An exposed phenylalanine sits on a strand of the transcobalamin-like C-terminal domain-containing protein from Ligilactobacillus pobuzihii, in a site that also offers a methionine, tyrosines and charged loops. The binder designed against this target is a nanobody.

Target sequence: MVGCSTNKSNQTTKPNNQISVTYQLQNNGKKIAEKKVHTKKNAKVITGLKKAWTVKDKEGMITSIDGHQQDTDKNIFWTYTINDKTIKKGAQEQKVKNNDKVTFNLSKYQDD

Starting nanobody: QVQLQESGGGLVQAGGSLRLSCATSTHTSSLYYVAWFRQAPGKEREFVAVLSRSGGSTDYANSVKNRFTISRDNAKNTVYLQMNSLKPEDTAVYYCAATDRRVLGYNPLAFDNWGQGTQVTVSS

Computed backbone of the complex, before any changes:
């Protein structure tokens, strides 16, 4: 059987523009889902999130991920970390890097 | 840094109406989101309403839906909260909040600019 690909060309080595990012969902700190996603280099947090799950948002303000809805009357909202550091920048603005772990957590806000 | 100043609070009887204003130090179209929050004595600050920069996306807490309306007047650099059919449980200090960038959602920690608050008291 001869299935030789005839295109043995000297392709110029190009920078790898694909990255791998792990996305995790939590409810009150307990893991409920996790997916590894491949995106382009310099992608935003929202890009991989929408590849992994259905996201409802209003111009980037996330209200639901994978059917898990925020509850504004009970002060239950989505927040996220990258590599265990809390990120305040919106998911449409924050970039990800190769091997980042992005964790979205649905939990109650408290002032203290 | 955006400065916000609320006004229009006061005492009103239940069933009445009140309009709060939030004057901004910058053009309102440069703010990605403007929101209203409120805090009653002994309670956590809670979300009331949010308006996007485009003006086409609004959202409300279920407790105020169909009674409160958030809006803006770009010519006056002012955001409003029209409060109709007021109830005693609406009694709180009302805060205007804004951000000049996209944020994750309605969590108060996502907003970097806050006014000083205006008191609304609804008597029965």
């Amino acid at each position: 059987m001869v299935g030789c690909s005839t295109n043995k060309s000297n392709q110029t080595t190009k920078p790898n523009n694909q990255i791998s990012v792990t996305y995790q969902l939590q409810n009150n700190g307990k893991k409920i889902a996790e997916k590894k996603v491949h995106t382009k280099k310099n992608a935003k947090v929202i890009t991989g999130l929408k590849k992994a799950w259905t996201v409802k948002d209003k111009e980037g303000m996330i209200t639901s991920i994978d059917g898990h809805q925020q509850d504004t009357d009970k002060n239950i909202f989505w927040t996220y970390t990258i590599n265990d550091k809390t990120i305040k920048k919106g998911a449409q603005e924050q970039k990800v890097k190769n091997n980042d772990k992005v964790t979205f957590n649905l939990s109650k806000y408290q002032d203290d | 840094q955006v400065q916000l100043q609320e006004s229009g609070g006061g005492l009103v009887q239940a069933g009445g109406s009140l309009r709060l204003s939030c004057a901004t130090s910058t053009h309102t179209s440069s703010l990605y989101y403007v929101a209203w929050f409120r805090q009653a004595p002994g309670k956590e600050r809670e979300f009331v309403a949010v308006l996007s920069r485009s003006g086409g996306s609004t959202d409300y807490a279920n407790s105020v839906k169909n009674r409160f309306t958030i809006s803006r007047d770009n010519a006056k650099n002012t955001v409003y909260l029209q409060m109709n059919s007021l109830k005693p449980e609406d009694t709180a200090v009302y805060y205007c909040a804004a951000t000049d960038r996209r944020v994750l959602g309605y969590n108060p920690l996502a907003f970097d600019n806050w006014g000083q608050g205006t008191q609304v008291t609804v008597s029965s």

Numbering runs sequentially along each chain, without an antibody scheme, which makes that phenylalanine the target's F77. The nanobody's CDR3 lies across it, while CDR2 meets target K58 and E59. Each mutant is built on the best design so far, the baseline, and compared with it. All structures and outcomes here are computed, not measured in an assay.

Q: What does V50Y/S52H/L104F/Y106T do? In the binder's CDR2, V50 touches target M61 and S52 hydrogen-bonds to target E59. In CDR3, L104 pairs backbones with target I62 and nestles against I62, W78, T79 and Y80, while binder Y106 covers target M61, T63, Q70, T72 and F77.

A: The mutant comes out far behind in the prediction and cannot be placed reliably on the target. Enlarging three side chains while removing a broadly engaged ring may spoil the fit, but no single substitution can be blamed.

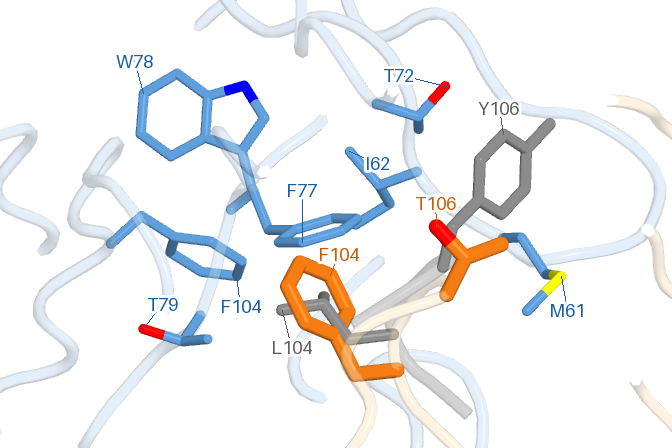
L104F and Y106T near target M61, I62, F77 and W78, with old side chains gray, new ones orange and target residues blue. These views use one predicted model apiece and draw its polar contacts as dashes; the text follows the consensus of the predictions, so the two can differ.

Q: How does Y33I/D59Y/L104V/P108D fare? Besides L104, it replaces CDR1's Y33, which contacts target M61 and hydrogen-bonds to the E59 backbone; CDR2's D59, salt-bridged to target K58; and CDR3's P108, resting on target Y109.

A: It is expected to reduce affinity greatly, so the starting design stays. The modelled arrangement is too uncertain to show new contacts. Losing the salt bridge and the ring contacts together is a plausible cause.

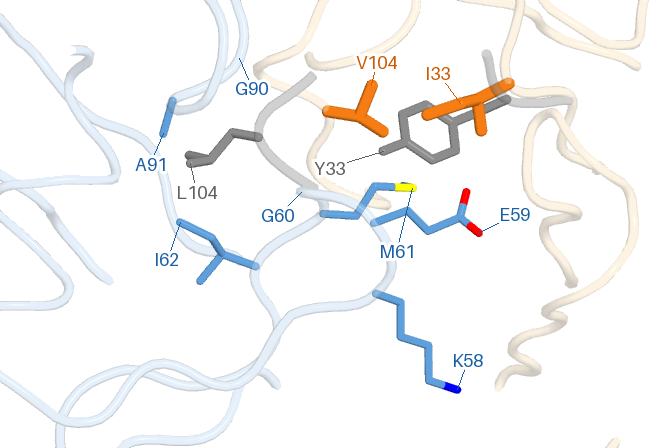
L104V and Y33I, laid onto the baseline's pose, near target E59, M61 and I62.

Q: What about L104A/L109D? Of these CDR3 leucines, the first reaches target I62, W78, T79 and Y80, and the second leans on target Y109.

A: This pair comes out ahead in the prediction and becomes the baseline. A104 keeps the backbone bond to target I62 and the contact with Y80, and D109 still meets target Y109. Framework R45 and S63 gain hydrogen bonds to target Y109 and D73, respectively. Less bulk may let the nanobody settle more comfortably, though the two effects cannot be separated.

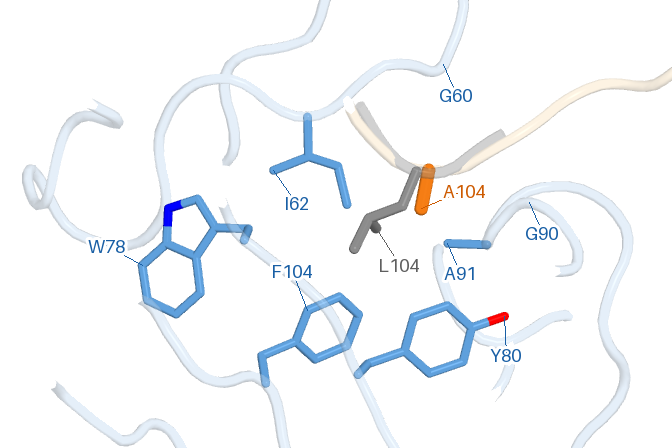
L104A among target I62, W78, Y80 and F104.

Q: Does D59E matter? The binder's D59 lies against target K58 and forms a salt bridge with it.

A: It is expected to reduce affinity, and aspartate stays. The glutamate preserves the salt bridge but no longer rests against the lysine. Since the charge is unchanged, the extra methylene probably makes for a looser fit.

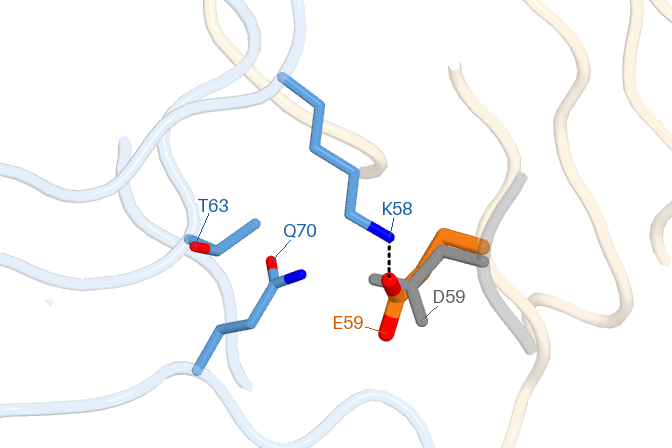
D59E beside target K58, T63 and Q70.

Q: What follows from P108Y, at the CDR3 proline that touches target Y109?

A: The prediction puts it far behind, with no dependable picture of the complex. This substitution stands alone, so the loss is its own. Proline restricts the backbone and may hold the loop in shape, or tyrosine may simply be too large here.

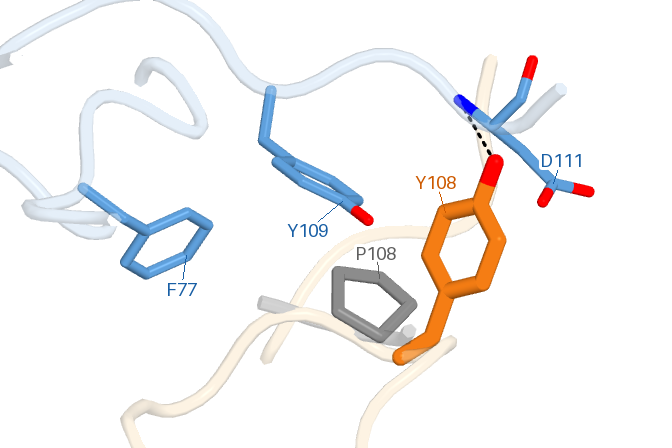
P108Y near target F77, Y109 and D111.

Q: How does S54I/Y106F compare? CDR2's S54 hydrogen-bonds to target E59, and the binder's Y106 spans target M61, T63, Q70, T72 and F77.

A: A large reduction in affinity is expected. I54 only grazes target E59, and F106 keeps target M61 and F77 but loses the polar T63, Q70 and T72. Each substitution removes a hydroxyl from polar surroundings, so either could contribute.

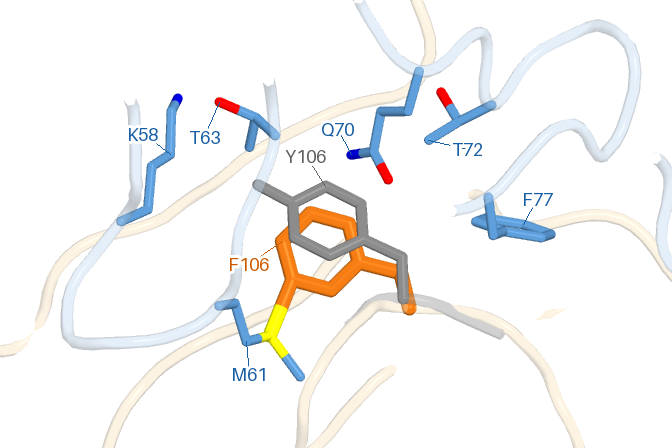
Y106F among target M61, T63, Q70, T72 and F77.

Q: What happens with A110Y, at a CDR3 alanine that has no consistent contact with the target?

A: It is expected to enhance affinity and joins the baseline. The tyrosine lies against target T79 and K88 and hydrogen-bonds to the Y80 backbone. Nearby, binder N107 picks up target T79, and binder P108 picks up target F77. The ring probably covers surface that alanine cannot reach, and the long hydrocarbon stem of a lysine is a suitable partner for it.

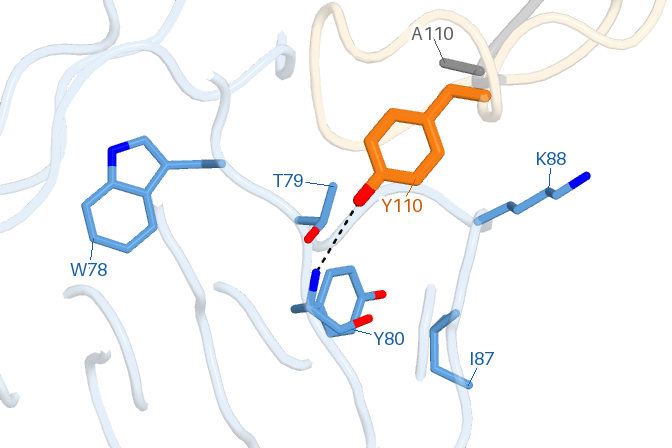
A110Y beside target T79, Y80 and K88.

Q: And R53L/A104V? CDR2's R53 makes no lasting contact, while the binder's A104 touches target Y80 and pairs backbones with I62.

A: The mutant comes out about level in the prediction and is not kept. L53 stays clear of the target, V104 adds packing against target I62, and the backbones of binder G55 and S57 bond to target E59. Binder R102 loses a hydrogen bond to target Q92, so gains and losses may cancel.

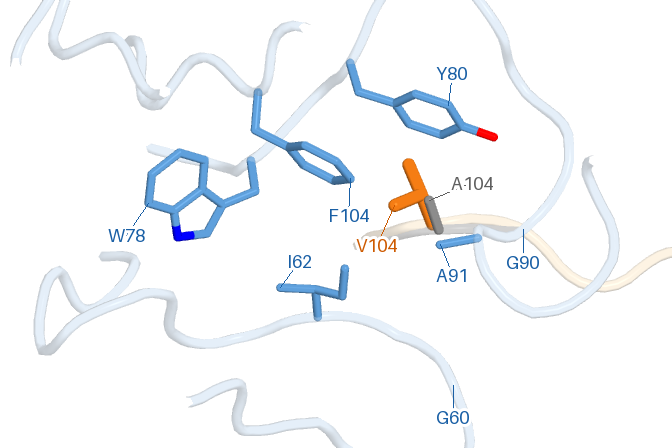
A104V among target I62, W78 and Y80.

Q: What is the effect of S57N/Y106I? CDR2's S57 touches and hydrogen-bonds to target E59, and binder Y106 occupies the patch around target M61 and F77.

A: It comes out far behind in the prediction. N57 contacts target K58 and E59 and bonds to the K58 backbone, but I106 retains only target F77. New hydrogen bonds elsewhere evidently fail to compensate. The missing ring is the likelier cause, although the pairing leaves that unproven.

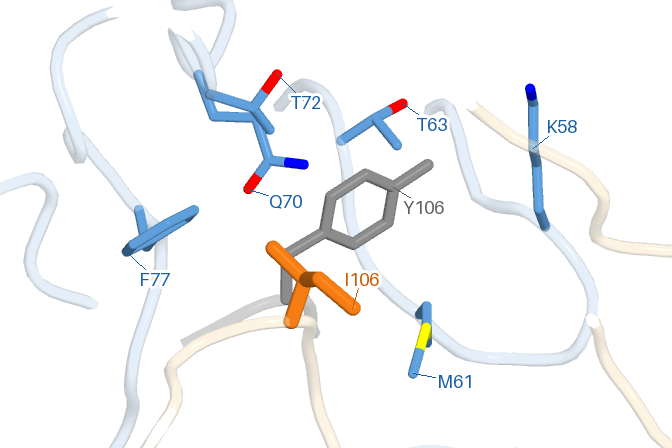
Y106I with target M61, T63, Q70, T72 and F77.

Q: Where does T99V/N107P land? Both positions are in CDR3, where T99 has no regular target partner and N107 touches target F77, T79 and Y109.

A: It comes out ahead in the prediction, and both substitutions carry forward. V99 remains off the interface, P107 sits against target F77 and Y109, and binder A104 gains a backbone bond to target K88. Some contacts lapse, including binder Y106's with target Q70. Proline may steady the loop against the aromatic rings, but an indirect contribution from valine is also possible.

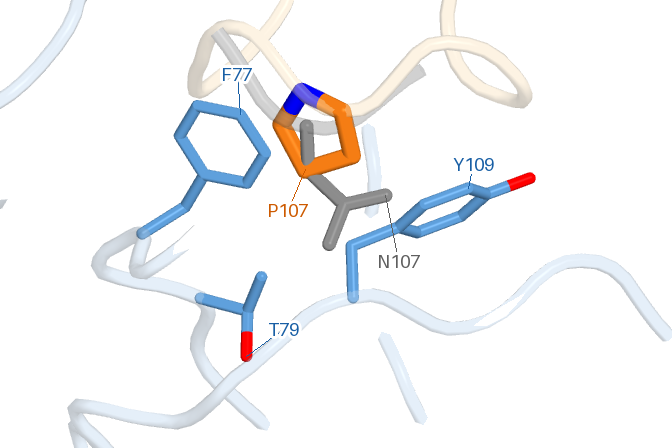
N107P beside target F77, T79 and Y109.

Q: What does S30D do, at a CDR1 serine with no stable target contact?

A: Predicted affinity is essentially unchanged, and the baseline stands. The aspartate finds no partner either, so its charge is probably too distant to count.

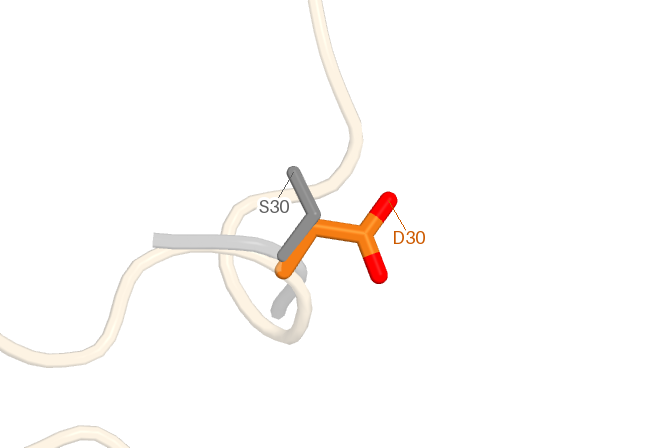
S30D, with no target residue near enough to draw.

Q: How does R53L fare alone, given that this CDR2 arginine does not steadily engage the target?

A: The prediction is roughly a tie, so arginine remains. Leucine also makes no lasting contact. The backbones of binder G55 and S57 gain hydrogen bonds to target E59 as binder S54 loses its own, which suggests an exchange between similarly good ways of holding the glutamate.

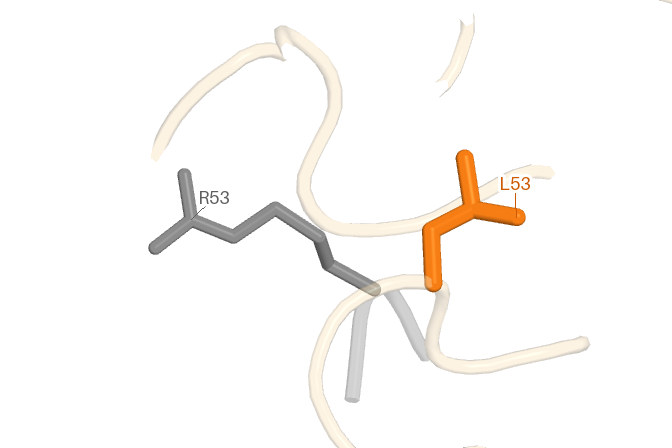
R53L, with no target residue within drawing distance.

Q: What comes of Y106W/Y110F? The binder's Y106 now touches target M61, T63, T72 and F77, and its Y110 touches target K88.

A: The pair is expected to reduce affinity sharply. W106 keeps target M61 and F77 but loses the threonines, while F110 still meets target K88. Binder A104 also loses its backbone bond to target I62. The bulkier tryptophan may displace the loop, though it is not tested alone.

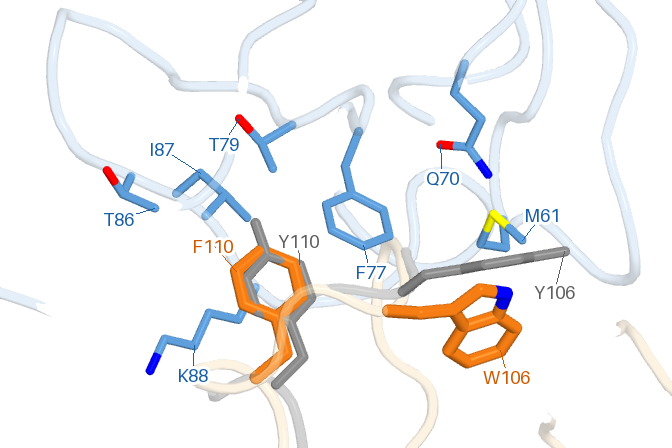
Y106W and Y110F near target M61, F77, T79 and K88.

Q: What about S54N/P107L? Binder S54 hydrogen-bonds to target E59, and binder P107 rests on target F77 and Y109.

A: This mutant comes out behind in the prediction. N54 scarcely reaches target E59. L107 keeps proline's partners and adds target T79, yet the backbone bond between binder A104 and target I62 disappears. A more flexible CDR3, a weaker hold on the glutamate, or both could outweigh the added contacts.

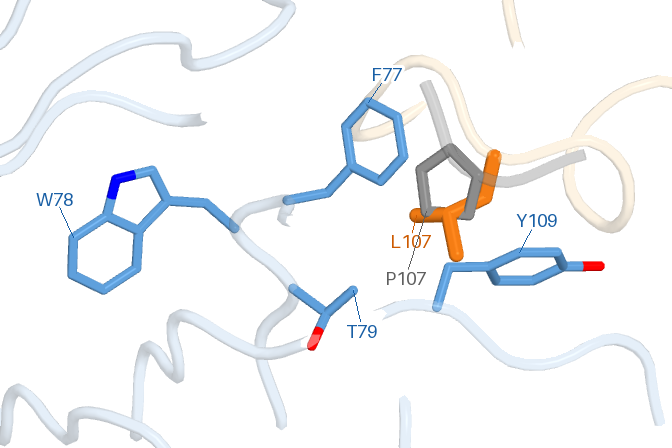
P107L beside target F77, T79 and Y109.

Q: How does Y106K behave, replacing the CDR3 ring that lies on target M61, T63, T72 and F77?

A: It falls far behind in the prediction, and no trustworthy binding arrangement emerges. Here the loss belongs to position 106 alone. A flexible, charged lysine is presumably a poor stand-in for a flat ring against methionine and phenylalanine.

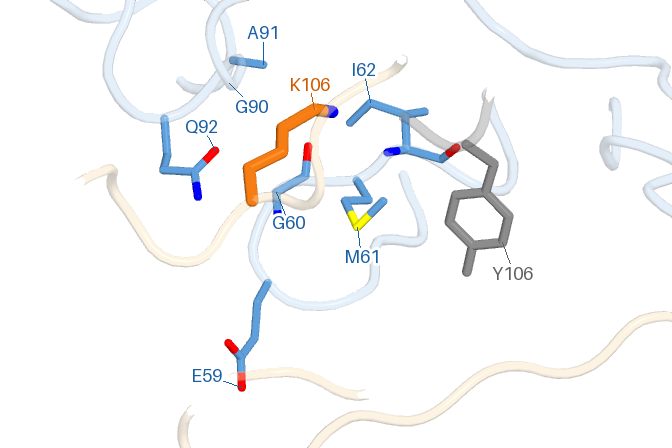
Y106K, laid onto the baseline's pose, with target E59, G60, M61 and I62.

Q: What does S52G/R53L/A104V/Y110F bring? In the binder, S52 hydrogen-bonds to target E59 and R53 has no steady partner. Binder A104 pairs backbones with target I62 and K88 and touches Y80, while binder Y110 leans on target K88.

A: The combination is expected to enhance affinity and becomes the baseline. G52 and L53 only brush target E59, which gains backbone bonds from binder G55 and G56 and loses the bond from S54. V104 keeps alanine's contacts and adds packing against target I62, and F110 touches target T79 as well as K88. Because R53L/A104V is neutral on an earlier baseline, S52G or Y110F may be what tips the balance, perhaps with glycine letting CDR2 wrap around the glutamate. Neither is isolated.

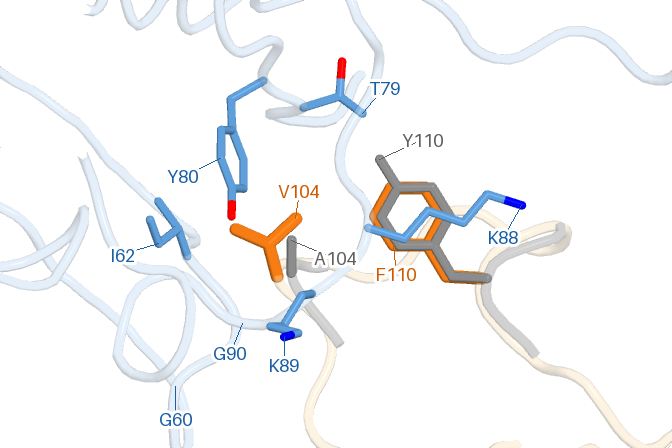
A104V and Y110F among target I62, T79, Y80 and K88.

That mutant is the best design overall and comes out far ahead of the start in the prediction, with a confidently modelled interface. It carries S52G/R53L/T99V/L104V/N107P/L109D/A110F.

Final nanobody: QVQLQESGGGLVQAGGSLRLSCATSTHTSSLYYVAWFRQAPGKEREFVAVLGLSGGSTDYANSVKNRFTISRDNAKNTVYLQMNSLKPEDTAVYYCAAVDRRVVGYPPDFFDNWGQGTQVTVSS

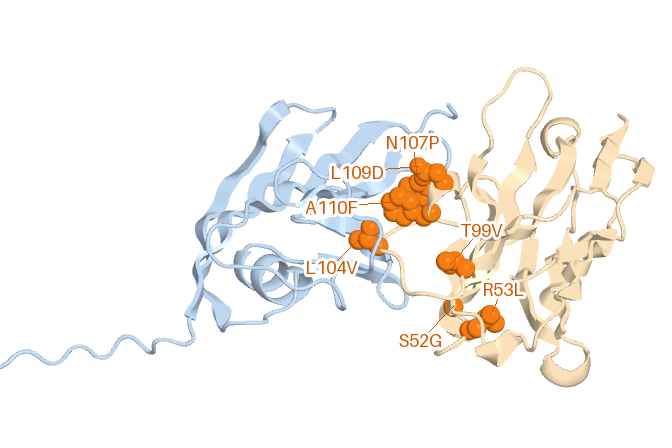
The whole final complex, with the target pale blue, the binder pale orange and side chains that differ from the start as orange spheres.

The predictions favor a binder whose CDR3 carries the interface, with tyrosine at 106 spanning target M61, F77 and their polar neighbors. They favor a small hydrophobic residue at 104, alanine or valine, with its backbone bonded to target I62 and K88. Prolines suit 107 and 108, beside target F77 and Y109, and an aromatic ring at 110 covers target T79 and K88. In CDR2, the preference is for aspartate at 59 next to target K58, and for a loop that offers target E59 hydrogen bonds from serines or backbone.

The clearest things to avoid in the binder, each predicted to cost affinity by itself, are lysine at 106, tyrosine at 108 and glutamate at 59. Every other mutant that replaces Y106 also comes out far behind, and those replacing S54 trail too, although these always carry additional substitutions.